The target is a DUF5655 domain-containing protein from Alphaproteobacteria.

Target sequence: MWHSCGVYTIDDLVRKCGANVREAFAALSEAVMAAAADAVVVPQKTRAVFQIRTRFISVYPRKDHLLVGFILPERASNPRFVKIEGPITNVFIHYVRIAKASDVDRDAKAWIKASLPYGRQARLRPNG

Starting nanobody, numbered sequentially along the chain: QVQLQESGGGLVQAGGSLRLSCAASGRTFIIGSTGWFRQAPGKEREFVAAIEFLLERTYDADSVKGRFAISRDNAKNTVYLQMNSLKPEDTAVYYCAAKKIYRLTTDPEEYNYWGQGTQVTVSS

Backbone model:
């Protein structure tokens, strides 16, 4: 059966990452799955996503860190947010650099928890 | 969902070698680590070896250390158990198991997906 799907791997995404960054990815994955046992990691061309019904956390591997996007319903303030994108109402992607396993801390776990509703909903339509 | 299928079991004389294969199918991209367990008649399932897929770190049970080696071929979605210097006490049904988390563990309850098993019999 011919499909274009299924060719991306986590191996390819993390090939250029240092060992500390790969350990950070493992720690992030464990924290996400501790918060939602039905979550899975899905490799795409340039990123991995954590997904339940839909995706709710994006991970862009770099040589010396992961660039991780957490979804919050509003713009939030924290010195670790390097970028915030708000493509639609109530969807604000907050990007954090995670370079080592200990960067998956209490704040990161709170951001994971806050992102979960976006992964459990079938489709959100903005009001208005 | 993930399906696992073991192969490569059989009858071998003591001192011989076998290579077991664990082929994964389905949503294989969700697997973070794979392990081998074994169960002899009347005994509890025991841990043999495990590999995690990010750093390819491995861990072997003391009873097989130096004789068995776990390895992985990601291109074929297959994990191998090379078994050398086999002893009659290695006789068992061997099971592969997989889980989403990368952390190595010897606890069978942490593994989400299991194969049906392959018989290994080592004669003296």
């Amino acid at each position: 059966m011919w499909h274009s799907c299924g060719v991306y791997t986590i191996d390819d995404l993390v090939r250029k990452c240092g060992a500390n960054v790969r350990e950070a990815f493992a720690a992030l994955s464990e924290a996400v799955m501790a918060a939602a046992a039905d979550a899975v990691v899905v490799p795409q061309k340039t990123r991995a996503v954590f997904q339940i019904r839909t995706r709710f956390i994006s991970v862009y591997p770099r040589k010396d860190h992961l660039l991780v996007g957490f979804i919050l319903p509003e713009r939030a303030s924290n010195p670790r947010f390097v970028k915030i994108e708000g493509p639609i109402t109530n969807v604000f992607i907050h990007y954090v650099r995670i370079a080592k396993a200990s960067d998956v801390d209490r704040d990161a776990k709170a951001w994971i928890k806050a992102s979960l509703p976006y992964g459990r909903q079938a489709r959100l339509r903005p009001n208005g | 969902q993930v399906q696992l299928q073991e192969s490569g079991g059989g009858l071998v004389q003591a001192g011989g070698s076998l290579r077991l294969s664990c082929a994964a199918s389905g949503r294989t991209f969700i697997i973070g680590s794979t392990g081998w367990f074994r169960q002899a008649p009347g005994k509890e399932r025991e841990f043999v070896a495990a590999i995690e897929f990010l750093l390819e770190r491995t861990y072997d049970a003391d009873s097989v250390k130096g004789r068995f080696a776990i390895s992985r071929d990601n291109a074929k979605n297959t994990v191998y158990l090379q078994m050398n210097s086999l002893k009659p006490e290695d006789t068992a049904v061997y099971y592969c198991a997989a889980k989403k988390i990368y952390r190595l563990t010897t606890d069978p309850e942490e593994y989400n997906y299991w194969g049906q098993g392959t018989q290994v019999t080592v004669s003296s």

All structures and binding changes here are computed predictions, not laboratory measurements.

## Round 1

Binder arginine 27 goes to asparagine and arginine 57 to alanine. Arg27, in the CDR1 loop, grazes target Val40; Arg57, in CDR2, forms a salt bridge with target Glu23. The modelled complex seems far more loosely bound, so the starting design remains the running best. No reliable pose emerges; losing the charge pair is a plausible cause.

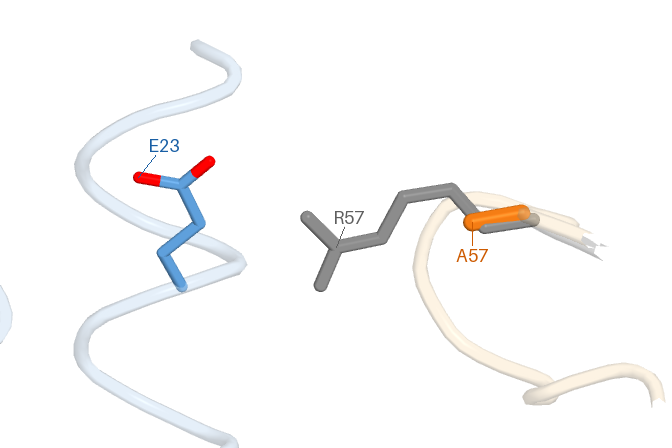
Arginine 57 to alanine beside target Glu23, with the old side chain gray, the new one orange and the target blue. In every panel, a dashed line is a polar contact in that particular model; the text counts only contacts that most of the models share.

## Round 2

Leucine 54 goes to tryptophan, arginine 57 to isoleucine and tyrosine 102 to phenylalanine. Leu54 (CDR2) and Tyr102 (CDR3) rest against the target's helical Phe25 and Ala26, near Arg57's partner Glu23. The predicted interface is plausibly much less stable. The binder's placement is uncertain, though tryptophan may crowd the helix.

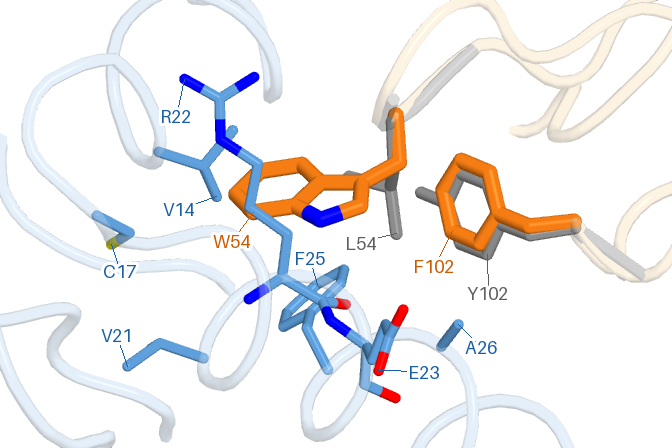
Leucine 54 to tryptophan and tyrosine 102 to phenylalanine, overlaid on the earlier pose near target Phe25 and Ala26.

## Round 3

In CDR2, phenylalanine 53 goes to leucine and leucine 55 to isoleucine. Phe53 brushes target Asp11, while Leu55 lies against target Ala19, Arg22 and Glu23. Carrying these substitutions, the binder is expected to attach far less firmly. Without a dependable pose, contacts cannot explain why such conservative changes cost so much.

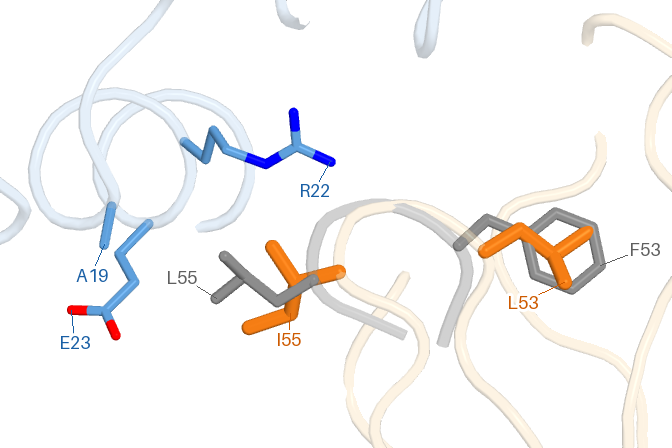
Leucine 55 to isoleucine and phenylalanine 53 to leucine, with target Ala19, Arg22 and Glu23.

## Round 4

Arginine 57 goes to methionine and tyrosine 102 to lysine. Arg57 pairs with target Glu23, and Tyr102 covers target Phe25, Ala26 and Ser29. Predicted affinity moves sharply downward. No clear binding mode remains, perhaps because a salt bridge disappears while a charge meets a largely nonpolar patch.

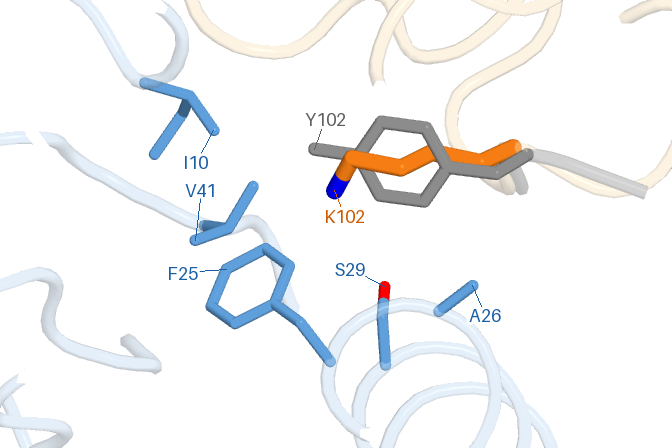
Tyrosine 102 to lysine, overlaid on the earlier pose near target Phe25, Ala26 and Ser29.

## Round 5

Arginine 27 goes to leucine, leucine 54 to glutamine and lysine 100 to tryptophan. Arg27 skims target Val40 and Leu54 contacts the helix. Lys100 (CDR3) leans on target Met33 and hydrogen-bonds to the backbone of target Ala37 and Ala39. The computed complex seems much more loosely bound. Its geometry is unresolved, but tryptophan probably cannot reproduce lysine's hydrogen bonds.

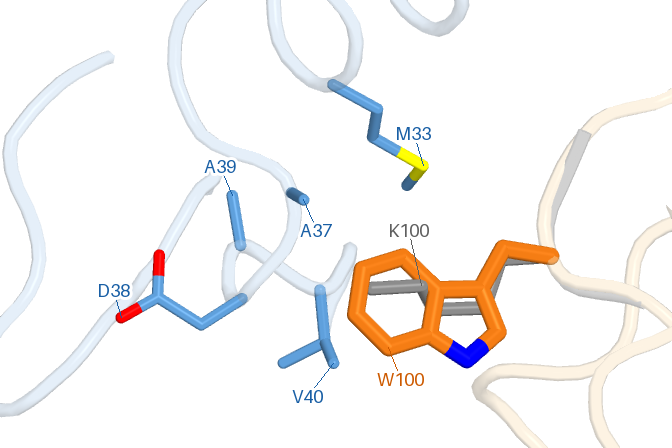
Lysine 100 to tryptophan, overlaid on the earlier pose near target Met33, Ala37 and Ala39.

## Round 6

Phenylalanine 29 goes to aspartate and arginine 103 to methionine. Phe29 (CDR1) sits against target Val42 and Pro43; Arg103 (CDR3) forms a salt bridge with target Glu30. The modelled interface is plausibly far less stable. No trustworthy pose results, and either lost hydrophobic contact or lost charge pairing could be responsible.

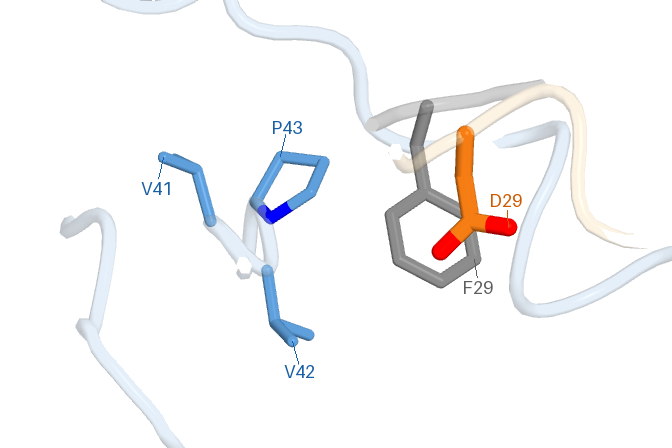
Phenylalanine 29 to aspartate, with target Val41, Val42 and Pro43.

## Round 7

Isoleucine 30 goes to phenylalanine, leucine 55 to methionine and arginine 103 to aspartate. Ile30 (CDR1) touches target Val40, Leu55 the helix around target Ala19, and Arg103 target Glu30. The binder is predicted to attach much less firmly. Its position is unclear; repulsion between aspartate and Glu30 may contribute.

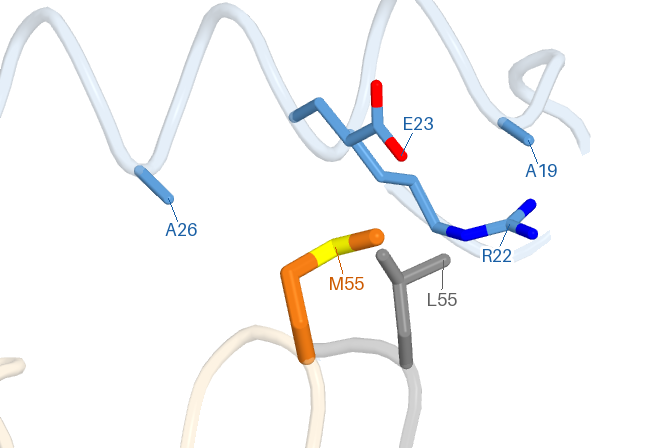
Leucine 55 to methionine, with target Ala19, Arg22 and Glu23.

## Round 8

Arginine 57 goes to lysine, lysine 100 to arginine and isoleucine 101 to lysine. Arg57 pairs with target Glu23, Lys100 holds the target's Ala37 loop, and Ile101 meets target Glu30 and Met33. Computed affinity moves steeply downward. No convincing arrangement appears, suggesting that added positive charge cannot replace fit.

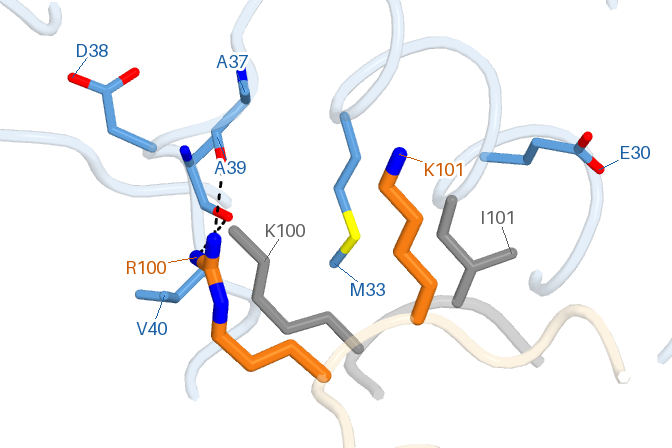
Lysine 100 to arginine and isoleucine 101 to lysine, with target Glu30, Met33 and Ala37.

## Round 9

In CDR1, phenylalanine 29 goes to tyrosine and serine 33 to alanine. Phe29 rests on target Val42 and Pro43; Ser33 has no persistent target contact. The modelled complex seems more tightly bound, and this becomes the running best. Tyr29 keeps the same partners and Ala33 gains none, so contacts do not explain the improvement.

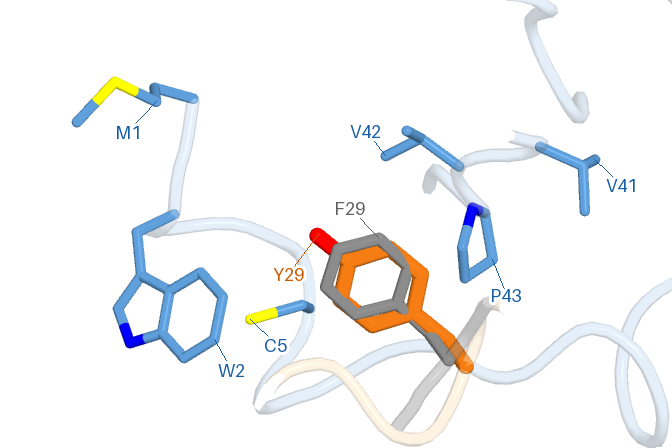
Phenylalanine 29 to tyrosine, with target Trp2, Val42 and Pro43.

## Round 10

Tyrosine 29 returns to phenylalanine, arginine 103 goes to serine and threonine 106 to proline. Tyr29 covers target Val42 and Pro43, Arg103 pairs with target Glu30, and Thr106 lacks a lasting partner. The predicted interface is plausibly much less stable, with no settled pose. Since phenylalanine was tolerated earlier, suspicion falls on the lost salt bridge or proline constraining CDR3.

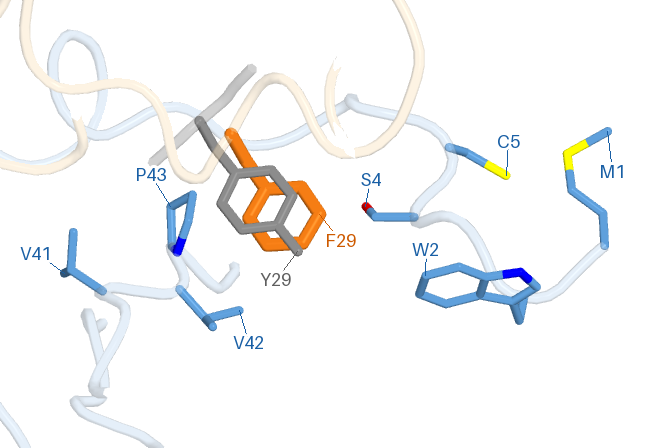
Tyrosine 29 to phenylalanine, with target Trp2, Val42 and Pro43.

## Round 11

Tyrosine 29 goes to leucine, leucine 54 to isoleucine and arginine 103 to threonine. Tyr29 meets target Val42 and Pro43, Leu54 now touches target Val14, Phe25 and Ala26, and Arg103 engages target Glu30. The binder is expected to attach far less firmly. It cannot be placed reliably; removing the aromatic ring or the charge may be responsible.

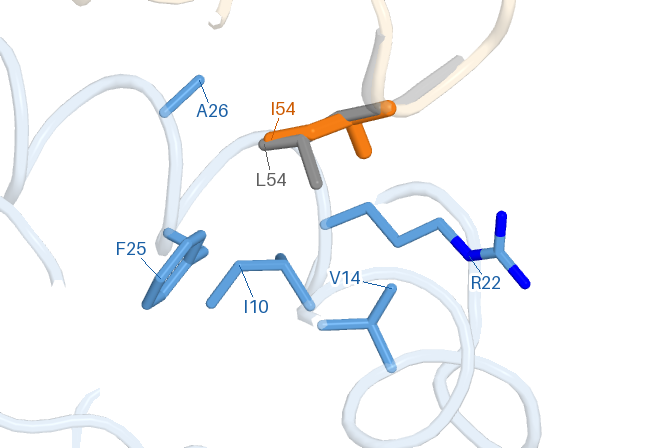
Leucine 54 to isoleucine, overlaid on the earlier pose near target Val14, Phe25 and Ala26.

## Round 12

Arginine 27 goes to glycine, isoleucine 30 to methionine and isoleucine 101 to leucine. Arg27 grazes target Val40, Val42 and Gln51, Ile30 contacts Val40, and Ile101 meets target Glu30 and Met33. Predicted affinity moves sharply downward.

Gly27 makes no lasting contact, Met30 keeps Val40 and Leu101 adds target Ser29. Elsewhere, binder Leu54 loses target Val14 and binder Lys100 loses target Met33, suggesting that local changes disturb the wider fit.

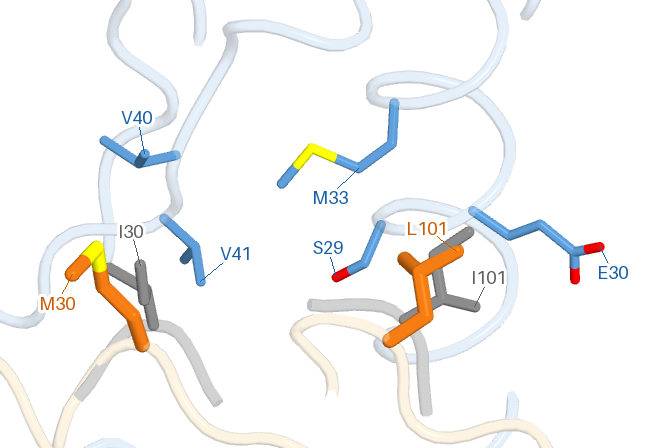
Isoleucine 101 to leucine and isoleucine 30 to methionine, with target Ser29, Glu30, Met33 and Val40.

## Round 13

Leucine 54 goes to isoleucine, lysine 99 to arginine and proline 108 to alanine. Leu54 touches target Val14, Phe25 and Ala26, with a backbone hydrogen bond to target Arg22; neither CDR3 residue consistently reaches the target. The computed complex seems more tightly bound, and all three substitutions enter the running best.

Ile54 keeps the hydrogen bond and trades packing against Ala26 for Arg22, while binder Arg103 picks up Ala26. This repacking may help, as may indirect effects on CDR3. Isoleucine is probably not the main cause of round 11's drop.

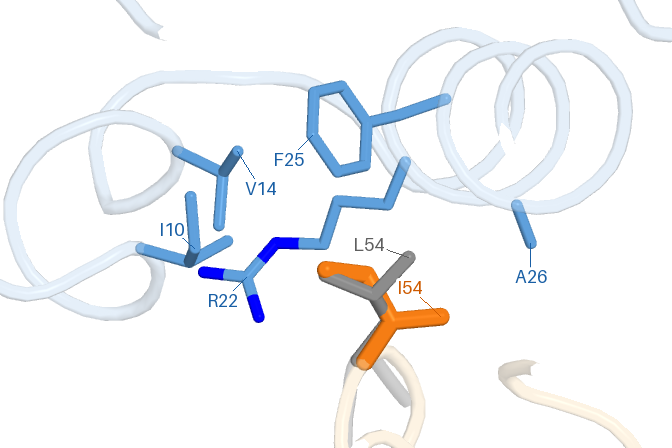
Leucine 54 to isoleucine, with target Val14, Arg22, Phe25 and Ala26.

## Round 14

Leucine 55 goes to phenylalanine, lysine 100 to arginine and arginine 103 to proline. Leu55 lies along the target helix, Lys100 holds the target's Ala37 loop, and Arg103 now bridges target Glu23 and Glu30. The modelled interface is plausibly far less stable. No credible pose survives; proline removes the charge and may distort CDR3.

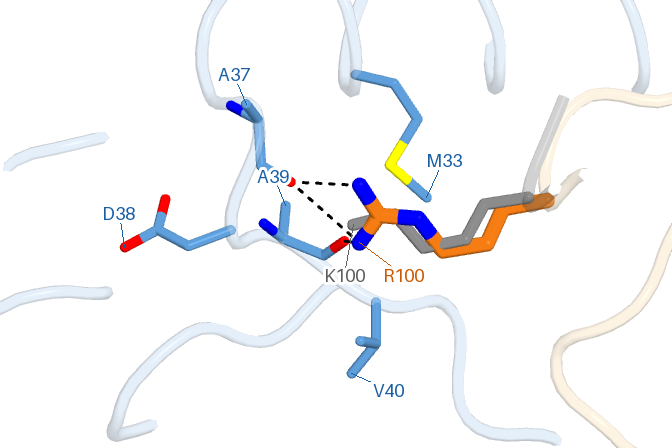
Lysine 100 to arginine, with target Met33, Ala37 and Ala39.

## Round 15

Isoleucine 54 goes to methionine, glutamate 56 to aspartate and isoleucine 101 to valine. Ile54 contacts target Val14, Arg22 and Phe25, Glu56 has no regular partner, and Ile101 meets target Glu30 and Met33. The binder is predicted to attach more firmly and becomes the running best.

Met54 adds target Ala26, Val101 keeps the same partners, and Asp56 stays uninvolved. Flexible methionine may follow the helical surface better, though its contribution is not isolated.

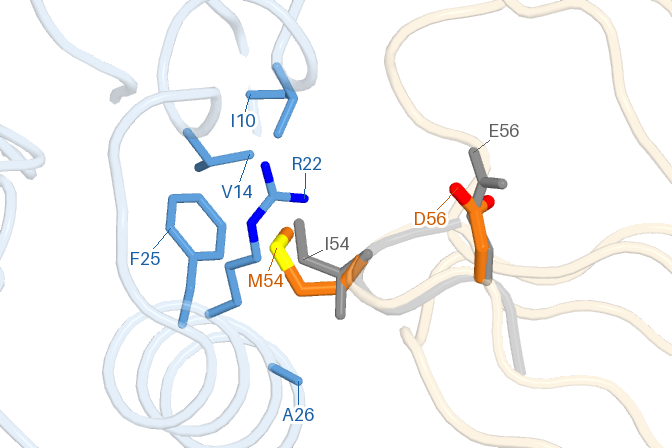
Isoleucine 54 to methionine and glutamate 56 to aspartate, with target Val14, Arg22, Phe25 and Ala26.

## Round 16

Arginine 27 goes to glycine, tyrosine 29 to arginine and arginine 103 to tyrosine. Arg27 brushes target Val40, Tyr29 covers target Val42 and Pro43, and Arg103 pairs with target Glu23 and Glu30. Computed affinity moves steeply downward. The pose is indeterminate, but charge probably suits the nonpolar patch poorly, and tyrosine cannot replace salt bridges.

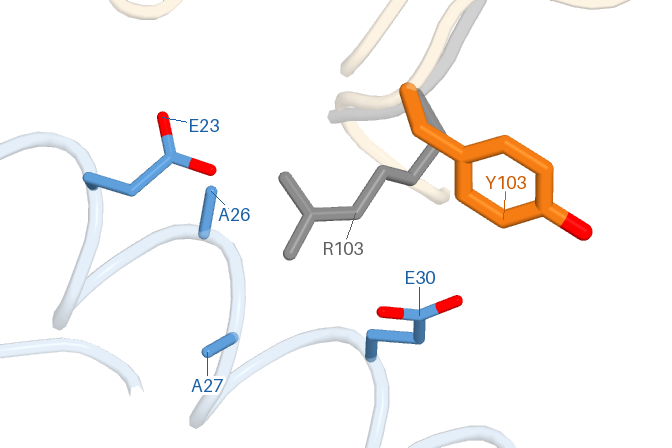
Arginine 103 to tyrosine, overlaid on the earlier pose near target Glu23, Ala26 and Glu30.

## Round 17

Phenylalanine 53 goes to aspartate, methionine 54 to valine and arginine 57 to lysine. Phe53 skims target Asp11, Met54 spans target Val14, Arg22, Phe25 and Ala26, and Arg57 pairs with target Glu23. The modelled complex seems far more loosely bound.

Lys57 retains the salt bridge, but Val54 loses Val14, Ala26 and the backbone hydrogen bond to Arg22. Valine may be too short, and Asp53 may be repelled by the nearby Asp11.

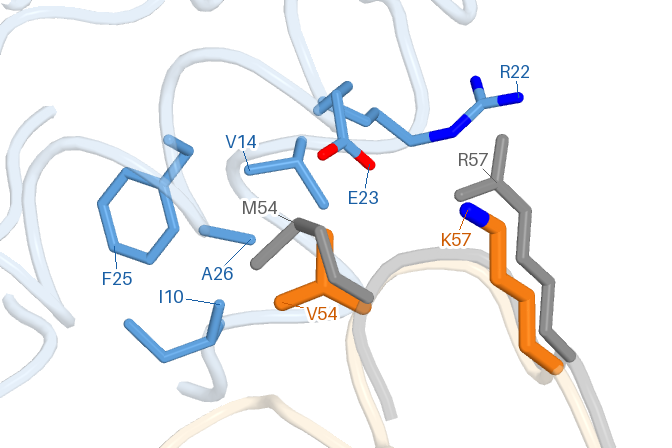
Methionine 54 to valine and arginine 57 to lysine, with target Val14, Arg22, Glu23 and Phe25.

## Round 18

Phenylalanine 53 goes to tryptophan, lysine 100 to arginine and valine 101 to proline. Phe53 grazes target Asp11, Lys100 bonds to the target backbone at Ala37 and Ala39, and Val101 touches target Glu30 and Met33. The predicted interface is plausibly much less stable. No dependable pose emerges; arginine may fit the target loop poorly, or proline may bend CDR3.

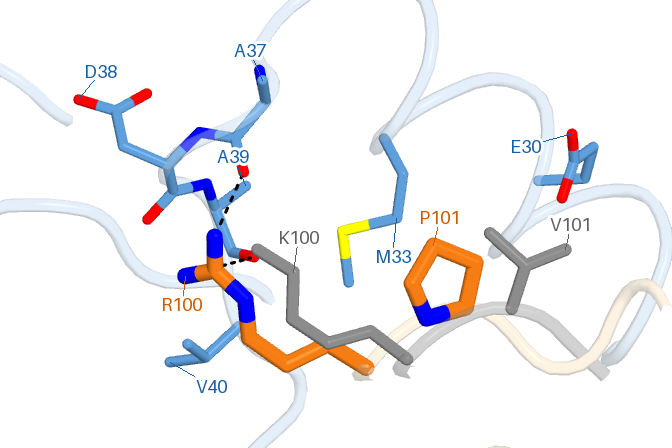
Lysine 100 to arginine and valine 101 to proline, with target Glu30, Met33, Ala37 and Ala39.

## What the predictions favor

The best design comes from round 15, with a confidently modelled interface and far better predicted binding than the start. It carries Tyr29, Ala33, Met54, Asp56, Arg99, Val101 and Ala108.

Final sequence: QVQLQESGGGLVQAGGSLRLSCAASGRTYIIGATGWFRQAPGKEREFVAAIEFMLDRTYDADSVKGRFAISRDNAKNTVYLQMNSLKPEDTAVYYCAARKVYRLTTDAEEYNYWGQGTQVTVSS

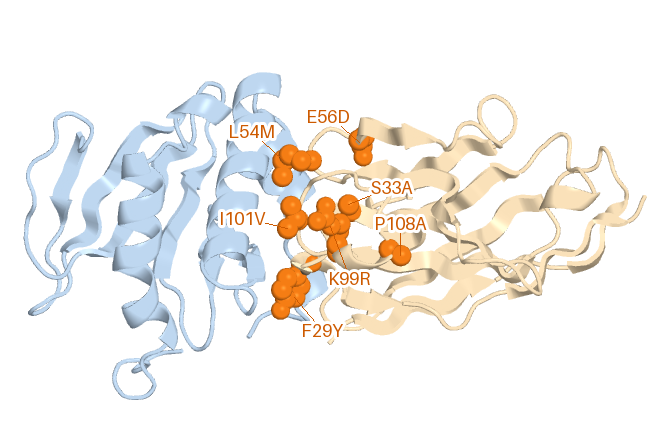
The final complex, with the target pale blue, the binder pale orange and side chains that differ from the start as orange spheres.

Along the target's helical face, the predictions favor hydrophobic binder residues: methionine at 54, leucine at 55, valine or isoleucine at 101 and tyrosine at 102. The target strand from Val40 to Pro43 suits an aromatic ring at 29 and isoleucine at 30.

They also favor keeping the binder's polar anchors: Arg57 and Arg103 for the target's glutamates, and Lys100 for its loop backbone. Framework Arg72 and Asn74 engage target Asp11, though neither was varied.

Every variant replacing Leu55, Arg57, Lys100, Tyr102 or Arg103 is predicted to bind far more weakly, even when the replacement is conservative. The predictions also discourage charge at 29, valine, glutamine or tryptophan at 54, and new prolines in CDR3. Because substitutions always come in groups here, each single-position preference remains an inference.